# Side-chain replacements in a minibinder against a Nakamurella monooxygenase

Target, antibiotic biosynthesis monooxygenase from Nakamurella: MFVLVAHFRVQGSDSVQIPPEAVEPLALLAASPDCLRLHFAHSTESAERFVLVAEFESAASYRRALAPWPIRMTVIPWLSTAEPQNTEVSEVLFAALDGTVVVSEPTVPEPGR

Starting minibinder, 63 residues: QEFSPEEIEEARNYIAFLYRLDGLPDEDGEPTEEDVEALLYYLRNYGDYRYFFEYFYEKYYGR

Co-folded model of the target and the binder:
Amino acid sequence: MFVLVAHFRVQGSDSVQIPPEAVEPLALLAASPDCLRLHFAHSTESAERFVLVAEFESAASYRRALAPWPIRMTVIPWLSTAEPQNTEVSEVLFAALDGTVVVSEPTVPEPGR
Amino acid sequence: QEFSPEEIEEARNYIAFLYRLDGLPDEDGEPTEEDVEALLYYLRNYGDYRYFFEYFYEKYYGR
């Protein structure tokens, strides 16, 4: 299991609604068969901040999700505006759902990419 | 051609993202001036990423 976490700041926003620039990218990414789960959320602490959390089965699955031309032309430009501008996918080592815990052995021996 | 600092930064961020995603180049992932200039040129002249991505694919994946 791998997770993409991206933080966004919409300057001057006092709205809890999905920013217009995020609507199409979110729809395209969510429609990918390689995207297992996606949440886009507004910060309870900062009116201008939003977060994307998306889950993929593997690093290869993540790269496959971002390979199509529509994604590279629409989603990636939006993702590249994240702050910090070093958006990465991370391997999940510990997961829990409704008290069920899964601890996973690392599969990526390389340093964080 | 004249580009604003914001346009240049956006172009650099997009290209750096593609480098990380595709594992290109093999180094620290800093955008080259050639790639940044190409992206800005194609966005200015064609209004989308399509021709830039054809350039990019040919350069890094082409024969």
């Amino acid at each position: 299991m791998f997770v993409l976490v991206a933080h966004f700041r919409v300057q001057g926003s006092d709205s809890v609604q999905i920013p217009p620039e995020a609507v199409e990218p979110l729809a395209l990414l969510a429609a990918s068969p390689d995207c297992l789960r996606l949440h886009f959320a507004h910060s309870t602490e900062s009116a201008e901040r939003f977060v994307l959390v998306a889950e993929f089965e593997s690093a290869a699955s993540y790269r496959r999700a971002l390979a199509p031309w529509p994604i590279r032309m629409t989603v990636i430009p939006w993702l590249s505006t994240a702050e910090p501008q070093n958006t990465e996918v991370s391997e999940v080592l510990f997961a829990a759902l409704d008290g069920t815990v899964v601890v996973s052995e690392p599969t990526v021996p390389e340093p964080g990419r | 051609q004249e580009f604003s600092p914001e346009e240049i930064e956006e172009a650099r961020n997009y290209i750096a993202f593609l480098y990380r995603l595709d594992g290109l180049p093999d180094e620290d992932g800093e955008p080259t001036e050639e790639d940044v200039e190409a992206l800005l040129y194609y966005l200015r002249n064609y209004g989308d990423y399509r021709y830039f991505f054809e350039y990019f694919y040919e350069k890094y994946y082409g024969r």

The site comprised a largely helical stretch of the target, from Y62 to T81, and the loop beyond it, as far as T87. It mixed hydrophobic side chains, including L66, W69, M73 and I76, with two arginines, R63 and R72. The binder faced it with its first and third helices.

All structures and changes in binding described here were computed, not observed experimentally. Each round replaced binder residues in the working design, the best so far, and was compared with it.

## Round 1. R20F

Binder R20, in helix 1, grazed the target loop at Q85, N86 and T87. With R20F, predicted binding was greatly reduced, and the starting design was retained. No reliable pose emerged. The arginine's faint contacts did not explain this, though a large, nonpolar ring may have suited the position poorly.

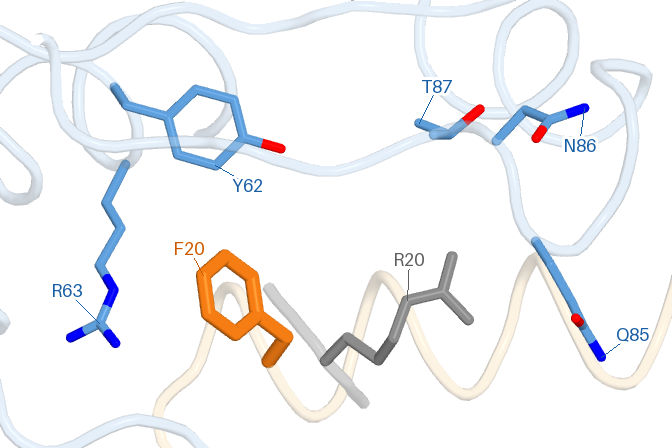
R20F near target Y62, R63 and Q85–T87, with the old side chain gray, the new one orange and target residues blue. Here and below, any dashes link polar atoms that lie close in one sampled model; some don't hold up in repeat predictions, and the text doesn't count them.

## Round 2. L21K

Binder L21, also in helix 1, rested against target Y62, R63 and L66. Its replacement by lysine sharply reduced predicted binding and was discarded. The complex could not be modelled with confidence, probably because a positive charge was unfavorable in a greasy contact beside target R63.

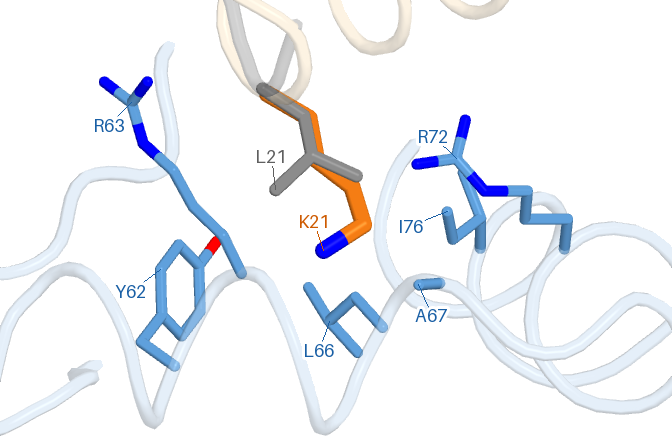
L21K overlaid on the earlier pose, with target Y62, R63 and L66.

## Round 3. N13V and F53W

Binder N13, in helix 1, hydrogen-bonded to target Q85, while F53, in helix 3, lay against target W69 and R72. Predicted binding was much reduced by N13V with F53W, and neither was kept. The variant had no dependable pose. Either the lost amide or the bulkier ring could have been responsible.

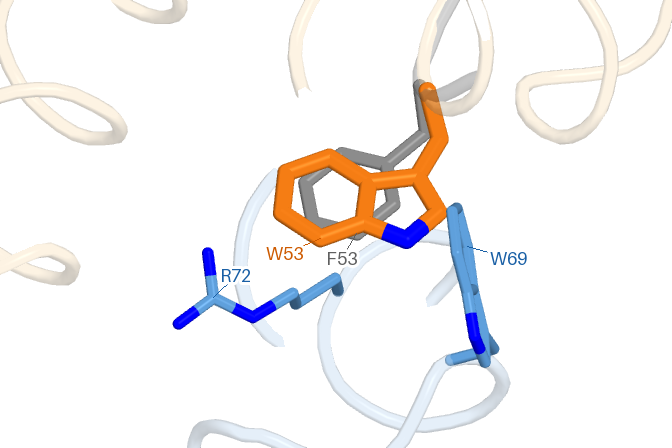
F53W overlaid on the earlier pose, with target W69 and R72.

## Round 4. N13D

N13D changed only the binder asparagine that bonded to and leaned on target Q85. A large reduction in predicted binding followed, so N13 stayed. No convincing placement was found. Aspartate preserves asparagine's shape but is charged and cannot donate a hydrogen bond, suggesting that a neutral donor mattered here.

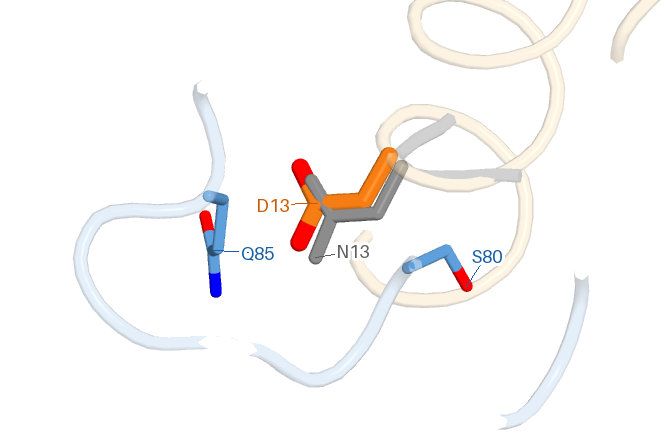
N13D overlaid on the earlier pose, with target S80 and Q85.

## Round 5. F17Y, R20D and L21I

These replacements all lay in helix 1. Binder F17 contacted target L66, I76, L79, S80 and T87; R20 skimmed the target loop; and L21 met target Y62, R63 and L66. Together they improved predicted binding, and the variant became the working design.

Y17 sat against target I76 and L79, and I21 against L66 and A67. D20 formed a salt bridge and a backbone hydrogen bond with target R63. Elsewhere, binder N13 traded target Q85 for the backbone of S80, binder E9 and E10 reached target P84 and T81, respectively, and binder L18 left target I76. The new charge pair plausibly helped, but no replacement could be credited individually.

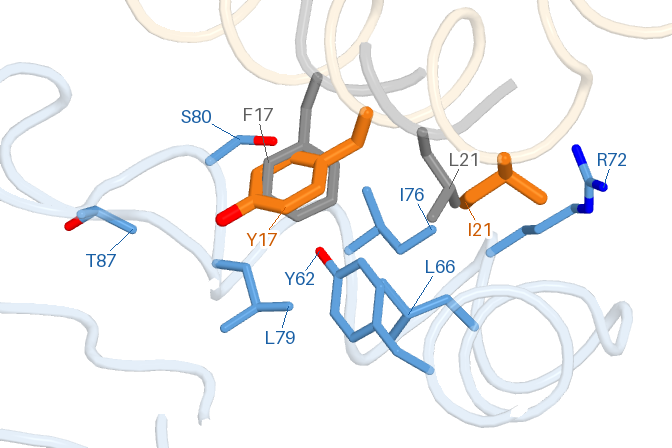
F17Y and L21I among target Y62, L66, I76, L79 and S80.

## Round 6. I15V

Binder I15, in helix 1, had no persistent contact with the target. Shortening it to valine left predicted binding essentially unchanged, and I15 was retained. Valine made no lasting contact either, which likely explained the indifference.

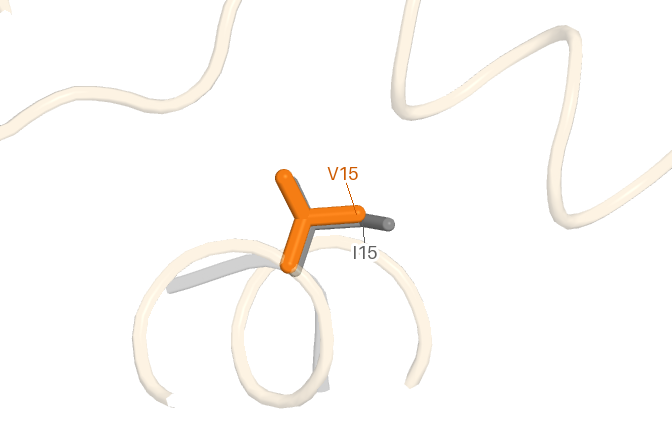
I15V, with no target residue near enough to be drawn.

## Round 7. E10R, Y14F and D22L

In helix 1, binder E10 touched target T81, and D22 formed a salt bridge with target R72. Binder Y14 covered target I76 and P77 and hydrogen-bonded to the R72 backbone, with a further backbone hydrogen bond involving S80. Under E10R, Y14F and D22L, predicted binding was severely reduced, and the set was dropped. The pose became uncertain. Losing the tyrosine hydroxyl, losing the salt bridge or reversing the charge at position 10 might each have contributed.

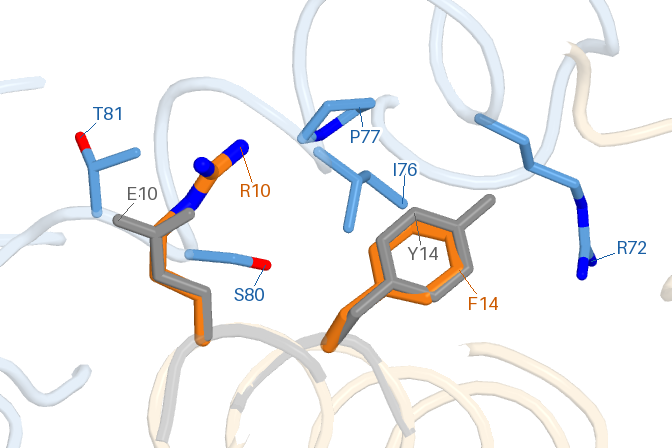
Y14F and E10R overlaid on the earlier pose, with target R72, I76, P77, S80 and T81.

## Round 8. F53Y and Y61F

Both positions were in helix 3, where binder F53 contacted target W69, R72 and M73, and Y61 had no regular partner. Predicted binding was about the same with F53Y and Y61F, so neither was adopted. Y53 kept W69 and R72 but not M73, and F61 remained out of contact. Both exchanges may have been mild, or their effects may have cancelled.

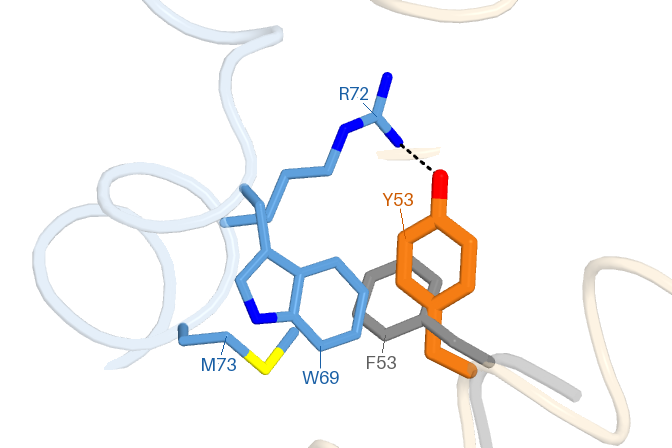
F53Y beside target W69, R72 and M73.

## Round 9. E9M, D22E and Y57K

Binder E9 lay on target P84, D22 paired with target R72, and Y57, in helix 3, brushed target W69 and R72. The combination of E9M, D22E and Y57K greatly reduced predicted binding and was set aside. No trustworthy pose was obtained. The longer acid may have misaligned the salt bridge, or the lysine repelled R72, but the three effects were not separable.

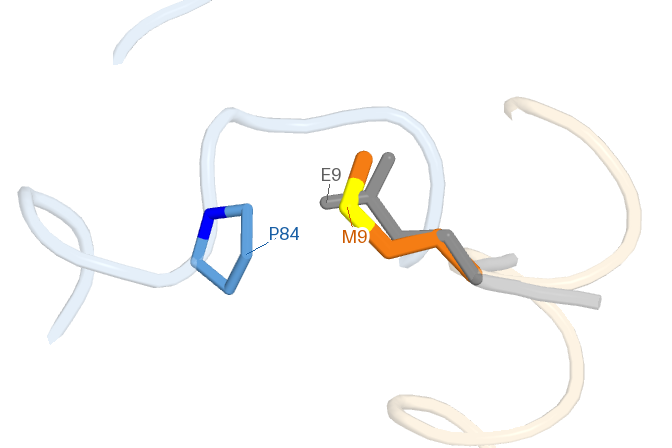
E9M overlaid on the earlier pose, with target P84.

## Round 10. Y14G, L18V and Y57H

Binder Y14 lay across target I76 and P77 and bonded to R72 and S80, whereas L18 only grazed target R72, and Y57 grazed W69 and R72. Y14G, L18V and Y57H left predicted binding far reduced, and the working design stood.

G14 retained only faint contact with target I76 and S80. Binder V18 and I21 gained target I76, and H57 met W69, but binder Y17 lost I76 and Y49 lost target M73. The new contacts probably could not compensate for the missing tyrosine ring.

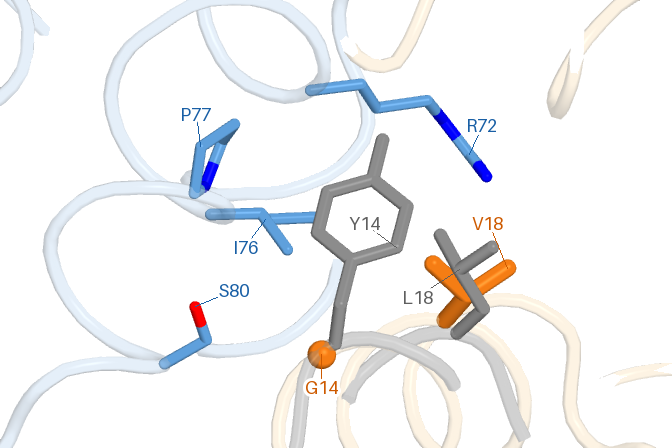
Y14G and L18V near target R72, I76, P77 and S80.

## Round 11. Y14T, I21L and D22N

This round altered binder Y14, over target I76 and P77; I21, against target L66 and A67; and D22, paired with target R72. Predicted binding was steeply reduced, and nothing was carried forward. The binder could not be placed reliably. Threonine lacks tyrosine's reach and asparagine lacks aspartate's charge, so either was a plausible cause, while the effect of I21L remained unknown.

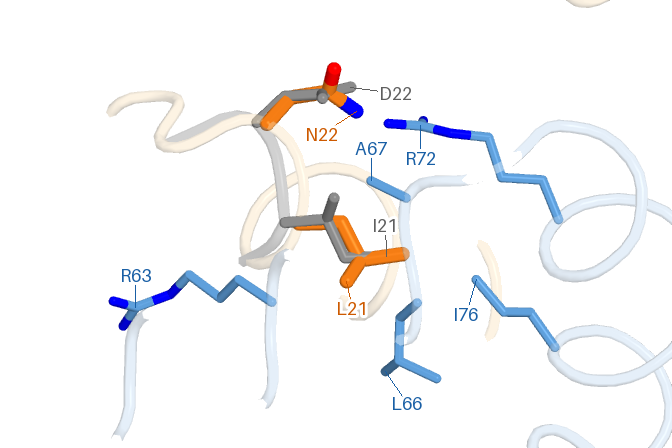
I21L and D22N overlaid on the earlier pose, with target L66, A67 and R72.

## Round 12. E9T and Y14L

Binder E9 contacted target P84, and Y14 both packed on target I76 and P77 and bonded to the R72 backbone. E9T with Y14L produced a large reduction in predicted binding and was not kept. There was no well-defined pose. Leucine could supply a greasy surface but no side-chain hydrogen bond, although shortening residue 9 may also have mattered.

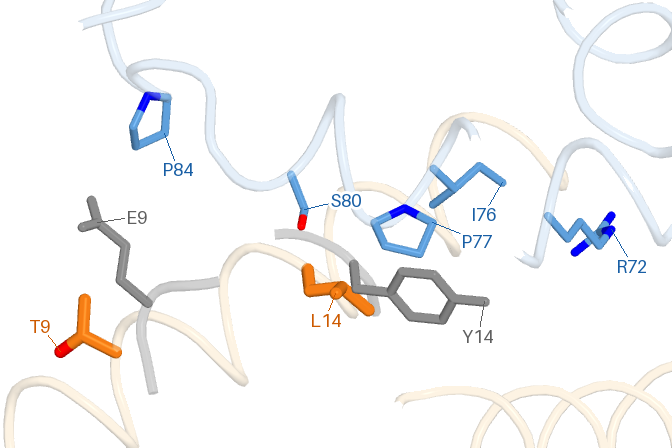
Y14L and E9T near target R72, I76, P77, S80 and P84.

## Round 13. Y57D

Binder Y57 made only glancing contact with target W69 and R72. When it became aspartate, predicted binding was strongly reduced, so tyrosine remained. D57 did form a salt bridge with target R72, but the binder adopted a different pose. The added charge pair seemingly came at the expense of the previous fit.

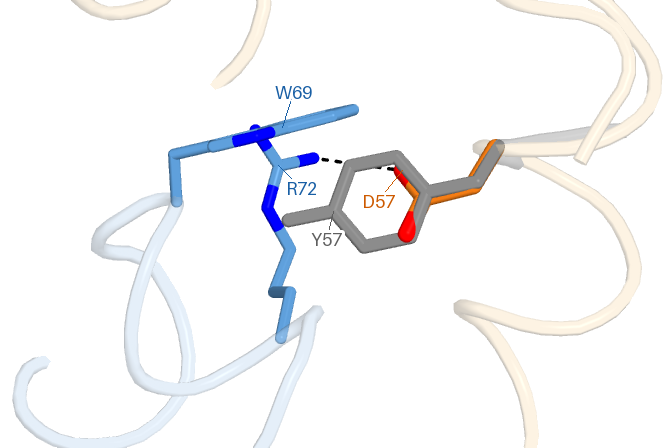
Y57D near target W69 and R72, with the old binder overlaid on the new pose.

## Round 14. D20S

Binder D20 held target R63 through a salt bridge and a backbone hydrogen bond. Serine there reduced predicted binding by a wide margin and was discarded. S20 scarcely reached R63. As the sole replacement, it pointed to the value of an acid at this position, a feature that arginine and phenylalanine had also lacked.

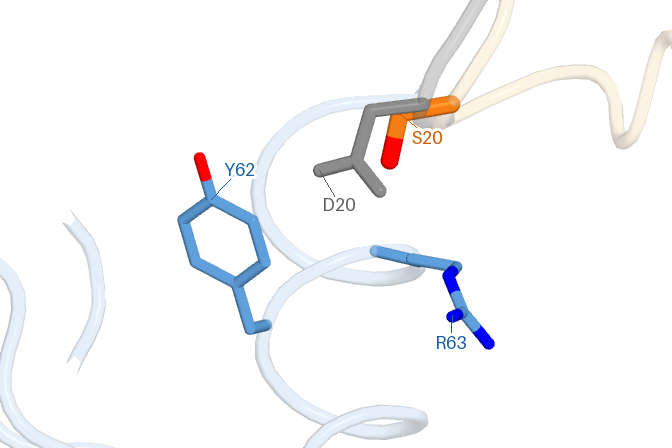
D20S beside target Y62 and R63.

## Round 15. Q1M and E10I

Binder Q1, in the terminal loop, had no stable target contact, and E10 rested on target T81. Predicted binding was improved by Q1M with E10I, and both entered the working design. M1 stayed clear of the target, while I10 contacted S80 as well as T81. Broader packing by an uncharged side chain was the likelier explanation, though it was not tested alone.

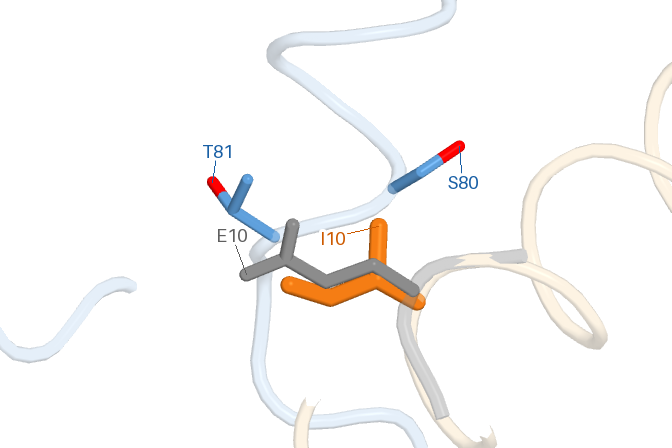
E10I beside target S80 and T81.

## Round 16. E9F

Binder E9 lay against P84 in the target loop. With phenylalanine in its place, predicted binding was heavily reduced, and E9 was retained. The modelled pose was unreliable. The P84 contact alone did not explain this; the position may have favored a flexible, charged side chain.

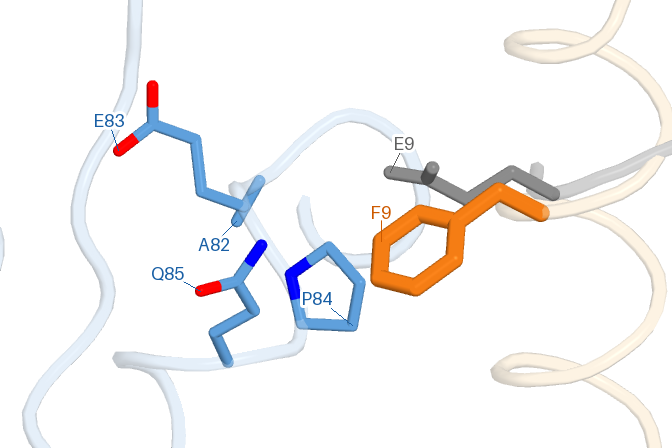
E9F overlaid on the earlier pose, with target A82–Q85.

## Round 17. F53Y

Binder F53 contacted target W69, R72 and M73. F53Y alone improved predicted binding and was adopted. Y53 kept the same partners and showed no new hydrogen bond, so the contacts did not explain the gain. The difference from round 8 could have reflected the absence of Y61F or the presence of M1 and I10.

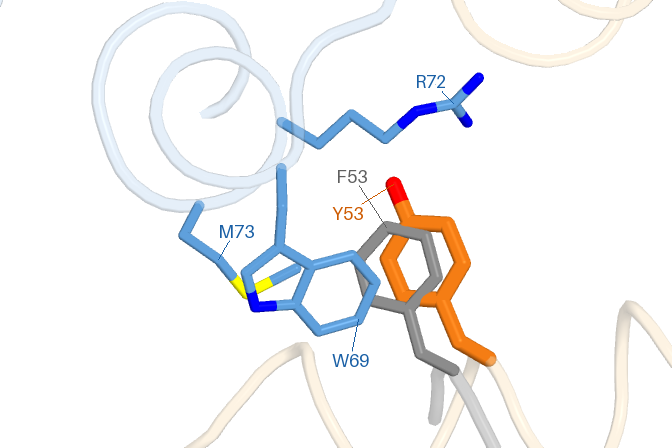
F53Y against target W69, R72 and M73.

## The final design

The best design overall carried Q1M, E10I, F17Y, R20D, L21I and F53Y. Its predicted binding was greatly improved over the start, and its interface was modelled with confidence.

Final sequence: MEFSPEEIEIARNYIAYLYDIDGLPDEDGEPTEEDVEALLYYLRNYGDYRYFYEYFYEKYYGR

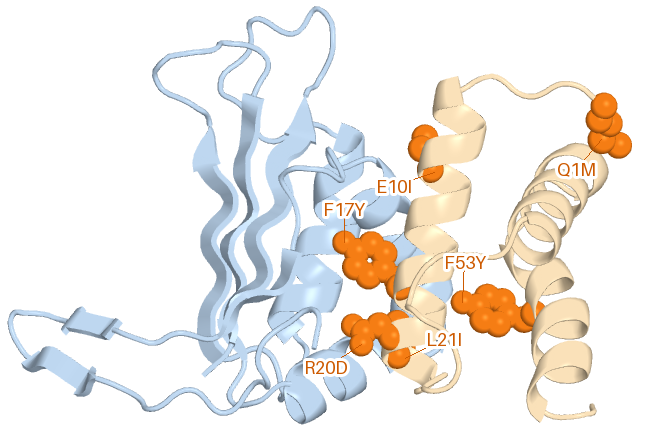
The final complex, with the target pale blue, the binder pale orange and side chains that differ from the start as orange spheres.

## What the predictions favored

The predictions favored a hydrophobic and aromatic face on helix 1: binder Y14 over target I76 and P77, Y17 against L66, I76 and L79, I21 against L66 and A67, and I10 against S80 and T81. Helix 3 added aromatic cover, with binder Y49, which was never varied, on target M73 and P77, and Y53 on W69, R72 and M73.

Polar contacts completed the interface. Binder D20 and D22 supplied acids for target R63 and R72, binder N13 offered a neutral amide to the S80 backbone, and E9 lay on target P84. Every variant lacking Y14 or D22 had much weaker predicted binding, though neither residue was replaced alone.

The clearest choices to avoid, each computed to be costly by itself, were phenylalanine at binder position 9, aspartate at 13 or 57, phenylalanine or serine at 20, and lysine at 21. The predictions favored acids only in particular places, and a new salt bridge that came with a changed pose was no advantage.